Client: The target is a rhodanese-like domain-containing protein from Halobacteria: MTVTEIDPDEVSPERVDIIDIRDTDDFREGHIPHAANIPLGDLEDVVDDRDWGDEVVVACYVGQTSKQAARLIDAYADDATVASMAGGYESWDGPLERPESRSPSSADDD

The starting nanobody, numbered sequentially along its chain, is: QWQLVESGGGLVQAGGSLRLSCTASGFLSSAYYVGWYRQTAGNEREWVAFILARSFIDYADSVKGRFTISRDNAKNTVYLQMNSLKPEDTAVYYCATYSYGGGGEMSWGQGTPVTVSS

Backbone model:
């Protein structure tokens, strides 16, 4: 199955489930509004138990690994339309969110 | 930084088989993603197959049923068994990996050339 790609200009963050597969530190530096962060290394652990919406868009750094992540999600999300955002965050010109009061995570873990 | 080495490429007649290997200096067996790609002159790299940390596997439609990806954790190696090879499979084959802490970049090998003659 060929993975559907979507141009960043066509992504409507309020209307689709955005899955950000980047490392959490990069997600915290800025992410597409409403995006959920599920780093690629964690995705296999959660994909079977998550309620997927009707439309899912997967975003990574440059649009490469998001294609394979989309295949994984599509295998478990029978009725969802799953697409990979072409060009990833490098091609995103839309708004970005950041956590308002971000604490250093390494300091909290000590 | 990961260093990846592909091996097993060569010249083979159509209908033949080759097994490619991807071995890394890092912990390839613990990488979240290992993929095989191929590239012909003048074209972009084409994804061929991948295996994830928990062994979810998928293939490009053009190779399904002919190629098999597998992992040998004891040898820190990922394989691509290529059967029923066609001239269209002629390319340089690359393995690539992605893991936490890589800054979002995939690590690539130098590639191993495969030529399938008719």

Consultant: All structures and effects of replacements here are inferred from a model's assessment of the predicted interface, not measured.

Client: What does M106F do in the binder's CDR3?

Consultant: It ranks higher and becomes the working design. Methionine only grazes the target's helical Q64 and T65, whereas phenylalanine rests against both, probably because its broad ring covers more surface. Binder Y100 also gains contact with target D23.

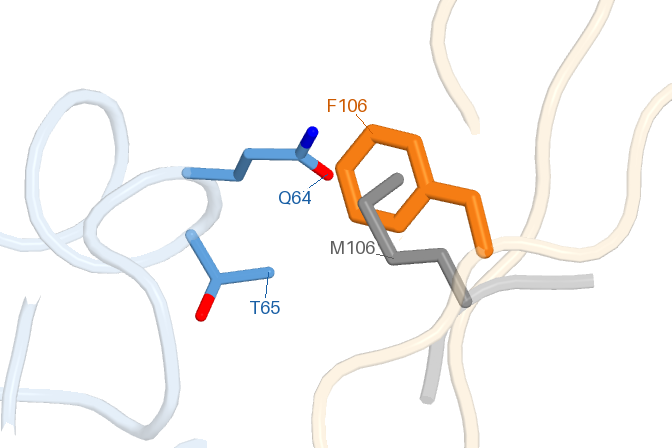
M106F beside target Q64 and T65, with the old side chain gray, the new one orange and target residues blue. Throughout, dashed lines are the polar contacts of just the one model drawn; the text goes by what most predictions agree on, which may be fewer bonds.

Client: And Y32L+A53G, in CDR1 and CDR2?

Consultant: This mutant ranks lower. Leucine keeps tyrosine's contacts with target L40 and G41, but glycine loses alanine's backbone hydrogen bond to target E44. Despite new contacts elsewhere, binder L52, R54 and F56 stop packing against E44, suggesting that CDR2 shifts.

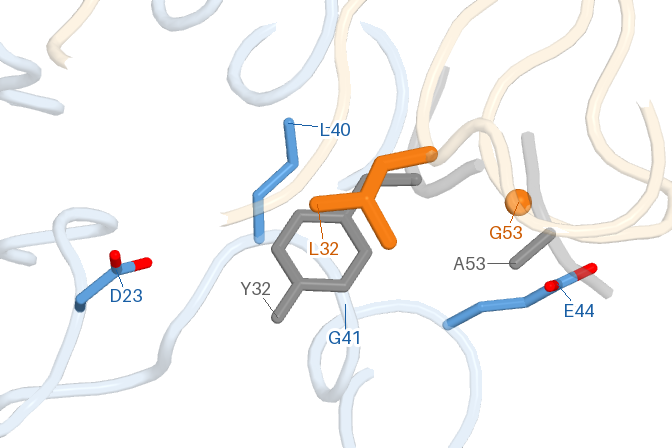
Y32L+A53G with target D23, L40, G41 and E44.

Client: What about Y32K+Y100H, in CDR1 and CDR3?

Consultant: By the model, it is far less likely to bind. Histidine adds a hydrogen bond to target D23, though binder G101 loses its own. Lysine scarcely reaches target L40 and G41, a nonpolar patch that may suit a charge poorly.

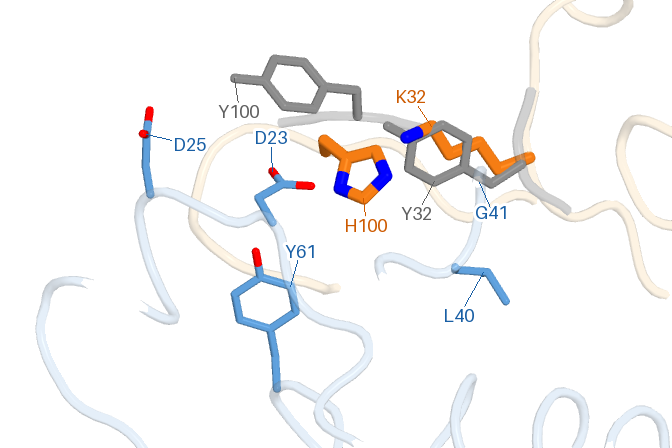
Y32K+Y100H with target D23, L40 and G41.

Client: How does F56N fare in CDR2?

Consultant: It ranks far lower. Phenylalanine spans target E44, R71, L72, A75 and Y76. Asparagine adds a hydrogen bond to E44 but gives up R71, A75 and Y76. That polar bond apparently cannot replace a ring lying along the helix.

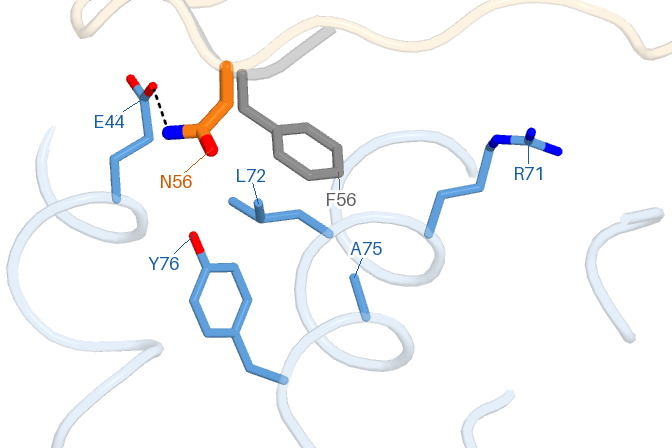
F56N with target E44, R71, L72, A75 and Y76.

Client: And L52Q+S55Y in the same loop?

Consultant: It ranks far lower. Previously, L52 lies against target E44 and L72, and S55's backbone bonds to E44. The model cannot place the mutant reliably, so there are no new contacts to explain the drop.

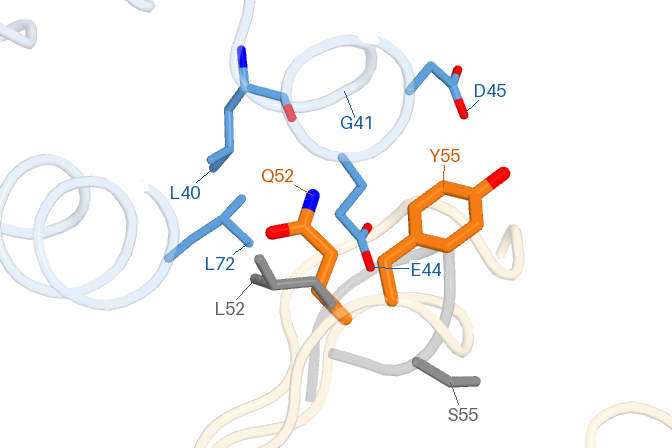
L52Q+S55Y laid onto the earlier design's pose, near target E44, D45 and L72.

Client: What happens with F106I in CDR3?

Consultant: Binding is predicted to be far less likely. Isoleucine fails to hold the ring's contacts with target Q64 and T65, and binder G101 loses its backbone bond to target D23. Being hydrophobic seems insufficient here without the reach or shape.

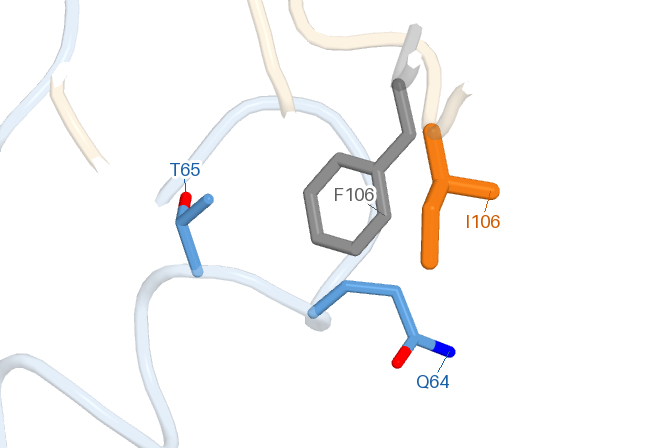
F106I beside target Q64 and T65.

Client: And Y98P+Y100H, both in CDR3?

Consultant: The pair ranks far lower. Y98 bridges target L40 and T65, while proline keeps only T65 and may constrain the loop. Binder positions 100 and 101 both lose their hold on target D23.

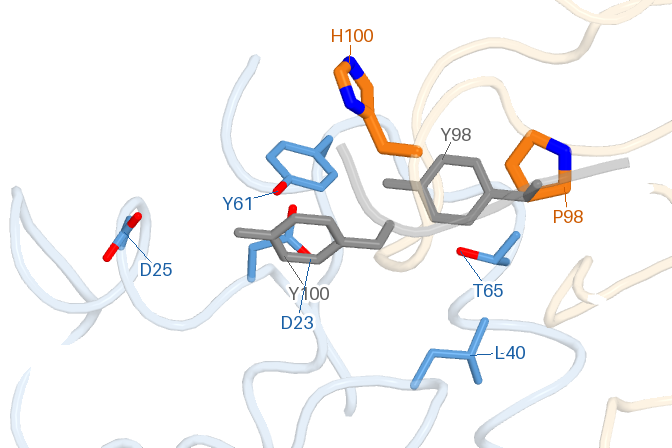
Y98P+Y100H with target D23, L40 and T65.

Client: What does Y98A do alone?

Consultant: It ranks far lower too. Alanine loses target L40 and only brushes T65, and the bond from binder G101 to target D23 disappears. Tyrosine's bulk probably fills the space between the two helices and supports CDR3.

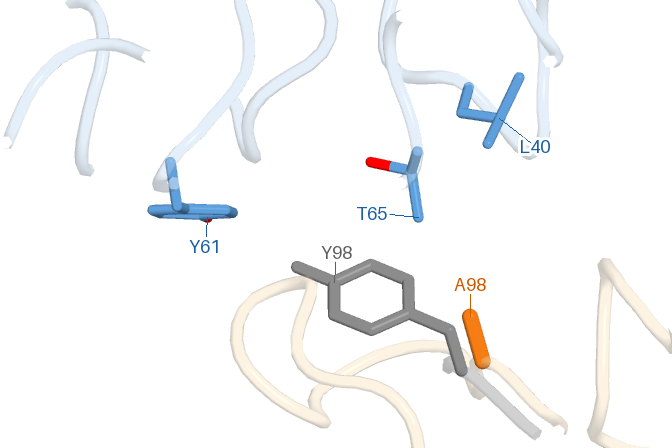
Y98A with target L40, Y61 and T65.

Client: How about S55H+F106S, in CDR2 and CDR3?

Consultant: The model finds it far less likely to bind. Histidine preserves the backbone bond to target E44, but little serine lets go of Q64 and T65. Given F106I, the missing ring is the likelier cause.

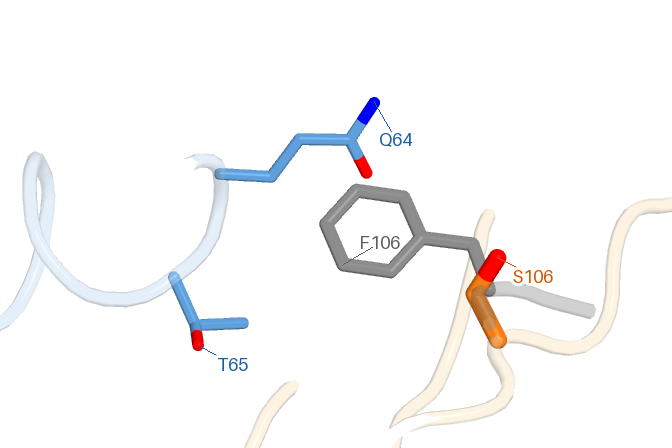
F106S beside target Q64 and T65.

Client: And Y98R in CDR3?

Consultant: It ranks lower. Arginine trades tyrosine's packing against target L40 and T65 for glancing contact with Y61 and T65. Binder F50, Y100 and F106 lose contacts too. A long, charged chain seems a poor substitute for the ring.

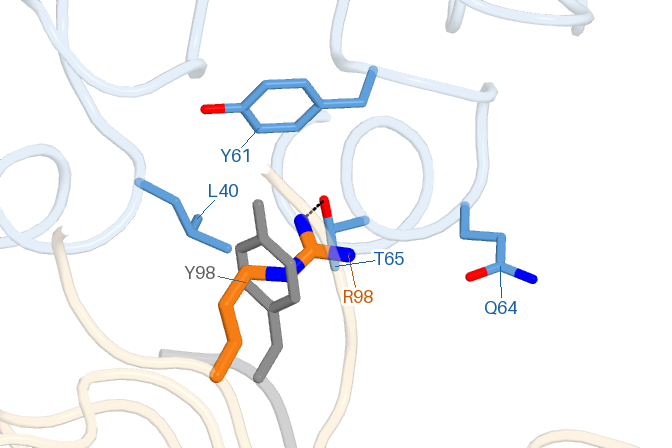
Y98R with target L40, Y61, Q64 and T65.

Client: What of L52H+G103Y, in CDR2 and CDR3?

Consultant: This mutant ranks far lower. Histidine keeps leucine's contacts and hydrogen-bonds to target E44, while tyrosine settles against target Y61, which glycine hardly reaches. However, binder A53 loses its bond to E44 and F56 its packing there, perhaps outweighing those gains.

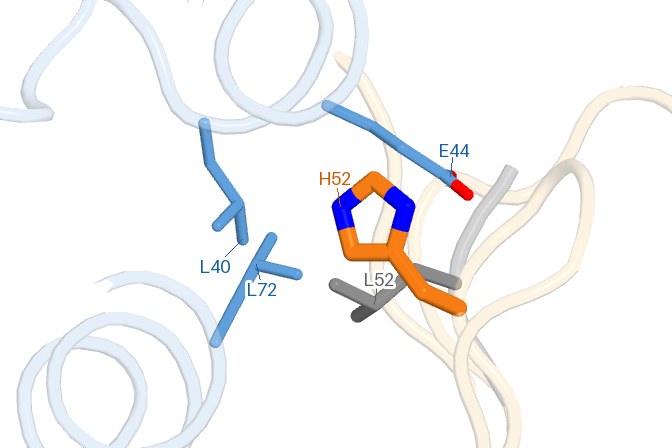
L52H with target L40, E44 and L72.

Client: And Y33L+L52I+F56H, across CDR1 and CDR2?

Consultant: It ranks lower, so the working design still carries only M106F. L33 keeps target Q68, and I52 exchanges target E44 for L40 and Q68. Of phenylalanine's packing partners, H56 retains only L72. That echoes F56N, although the replacements cannot be separated here.

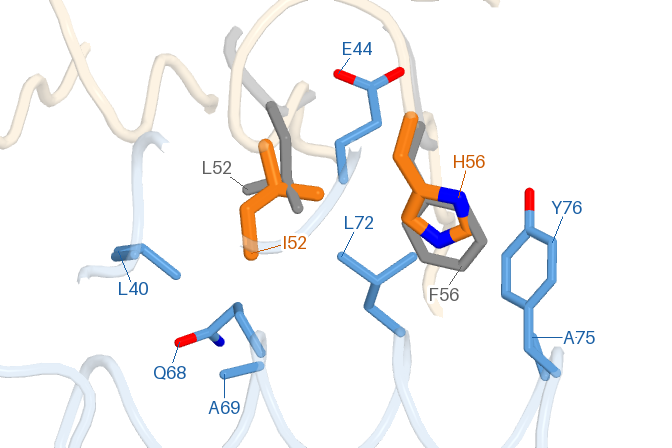
L52I+F56H with target L40, E44, Q68, L72 and A75.

Client: What about Y33I+G103R, in CDR1 and CDR3?

Consultant: It is more likely to bind, by the model, and both replacements carry forward. Where tyrosine meets only target Q68, branched isoleucine also fits against L40 and T65, and binder framework residue Y37 gains a hydrogen bond to Q68. Arginine lies against target Y61 and forms a salt bridge with D26, though binder G101 loses its bond to D23. Either better packing or complementary charge could explain the gain.

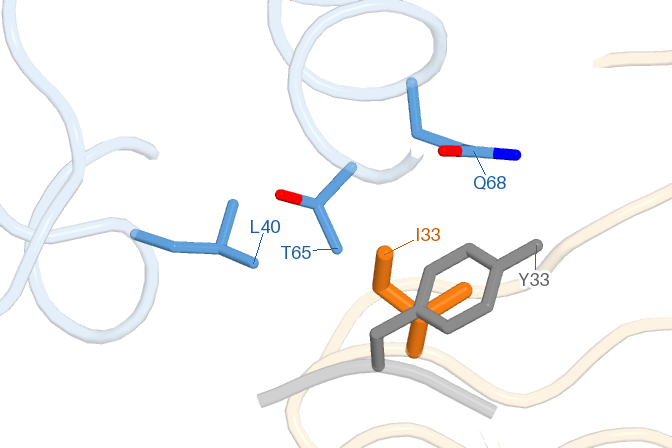
Y33I with target L40, T65 and Q68.

Client: How does Y98P+Y100N do in that design's CDR3?

Consultant: It ranks lower. Proline again keeps target T65 but loses L40, and asparagine does not maintain tyrosine's contact with target D23. The loss at position 98 is a plausible cause, given Y98A.

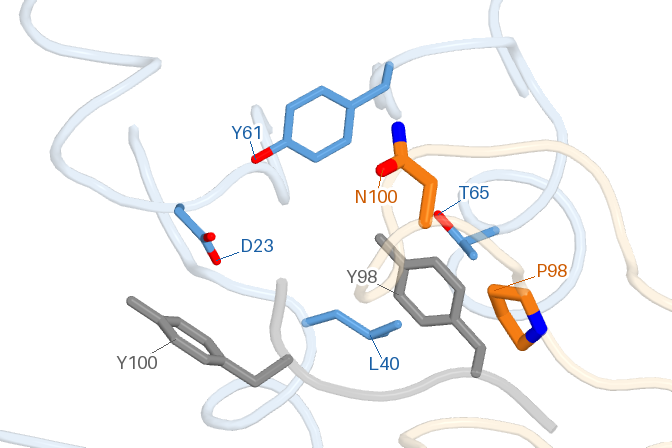
Y98P+Y100N with target D23, L40, Y61 and T65.

Client: And Y32L+A53G+Y100R, one in each CDR?

Consultant: This ranks higher and becomes the working design. L32 retains target L40 and G41, while G53 loses the backbone bond to E44. Binder L52 moves from target E44 to L40 and Q68, and binder R54 gains a salt bridge with E44. R100 gives up target D23 and finds no stable partner, though its charge may suit this acidic target. Y32L+A53G ranked lower earlier, but the background has changed too, so Y100R cannot take sole credit.

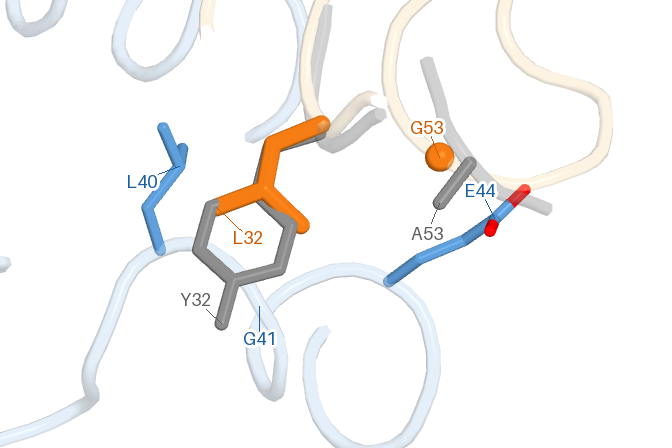
Y32L+A53G with target L40, G41 and E44.

Client: What does R103K do in CDR3?

Consultant: It ranks about the same, so arginine stays. In this design R103 rests against target Y61 without its earlier salt bridge. Lysine keeps Y61 and pairs with target D23 and D26, yet those added bridges bring no clear predicted benefit.

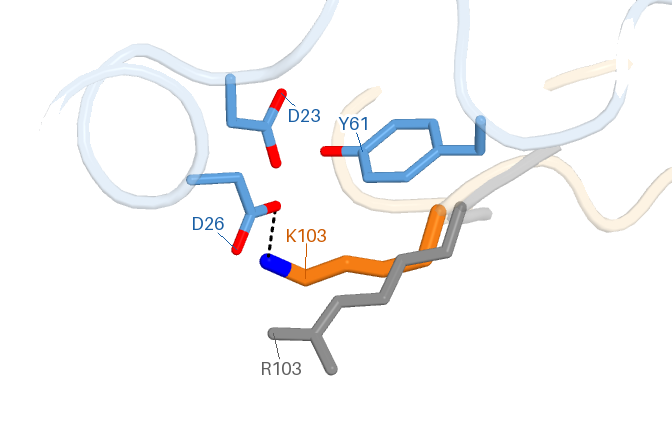
R103K with target D23, D26 and Y61.

Client: And I33Y+R103G, restoring the starting residues?

Consultant: The prediction makes binding far less likely. Tyrosine keeps target Q68 but loses L40 and T65, glycine hardly meets Y61, and binder Y37 loses its bond to Q68. This supports I33 and R103 as a pair, without separating their contributions.

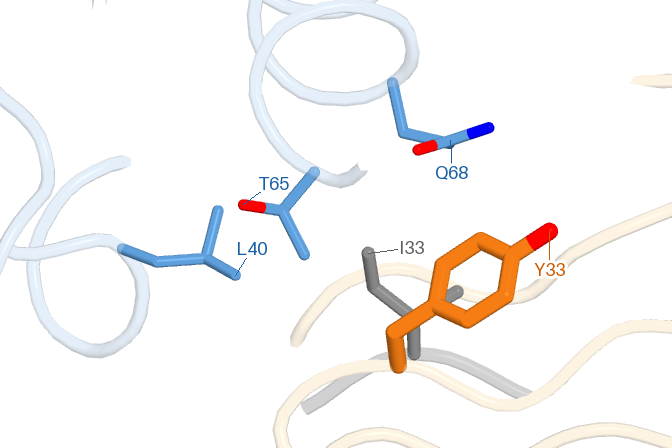
I33Y with target L40, T65 and Q68.

Client: What about G53A+Y98E, in CDR2 and CDR3?

Consultant: It ranks far lower. Position 53 only skims target E44 either way. Glutamate keeps target T65 but loses L40, and binder L32 and L52 lose target G41 and Q68, respectively. Exchanging a ring for a negative charge beside a nonpolar patch is probably costly.

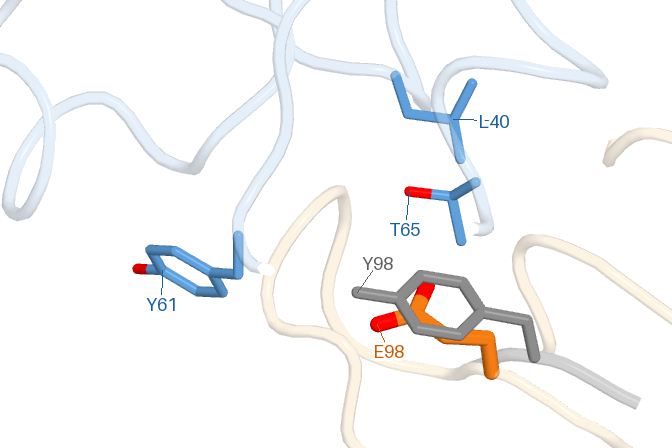
Y98E with target L40, Y61 and T65.

Client: Which design comes out best overall?

Consultant: The one carrying Y32L+Y33I+A53G+Y100R+G103R+M106F, which ranks far higher than the start and has a confidently predicted interface: QWQLVESGGGLVQAGGSLRLSCTASGFLSSALIVGWYRQTAGNEREWVAFILGRSFIDYADSVKGRFTISRDNAKNTVYLQMNSLKPEDTAVYYCATYSRGGRGEFSWGQGTPVTVSS

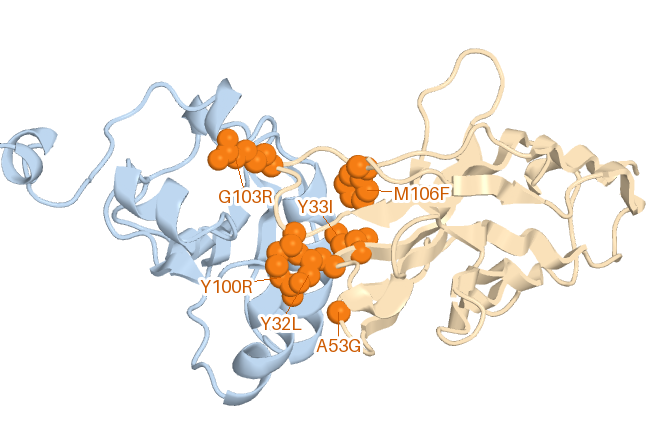
The final complex, with the target pale blue, the binder pale orange and side chains that differ from the start as orange spheres.

Client: So what does this target want from a binder?

Consultant: The predictions favor aromatic rings against its helices: binder F56 on target R71, L72 and A75, Y98 on L40 and T65, and F106 on Q64 and T65. Single replacements support each of these. They also favor aliphatic side chains at binder positions 32, 33 and 52 around target L40, and arginine or lysine at 103 beside target Y61, though that evidence comes mostly from combined replacements.

Polar contacts complete the modelled interface. The binder's backbone at 54 to 56 bonds to target E44, its R54 pairs with E44 and D45, and its Y37 bonds to Q68. Framework W47, F50 and D58, never varied here, surround target R71.

The predictions argue against removing the rings at 56, 98 or 106 and, less directly, against polar side chains at 32 or 52. Above all, they discourage trading broad packing for an extra hydrogen bond.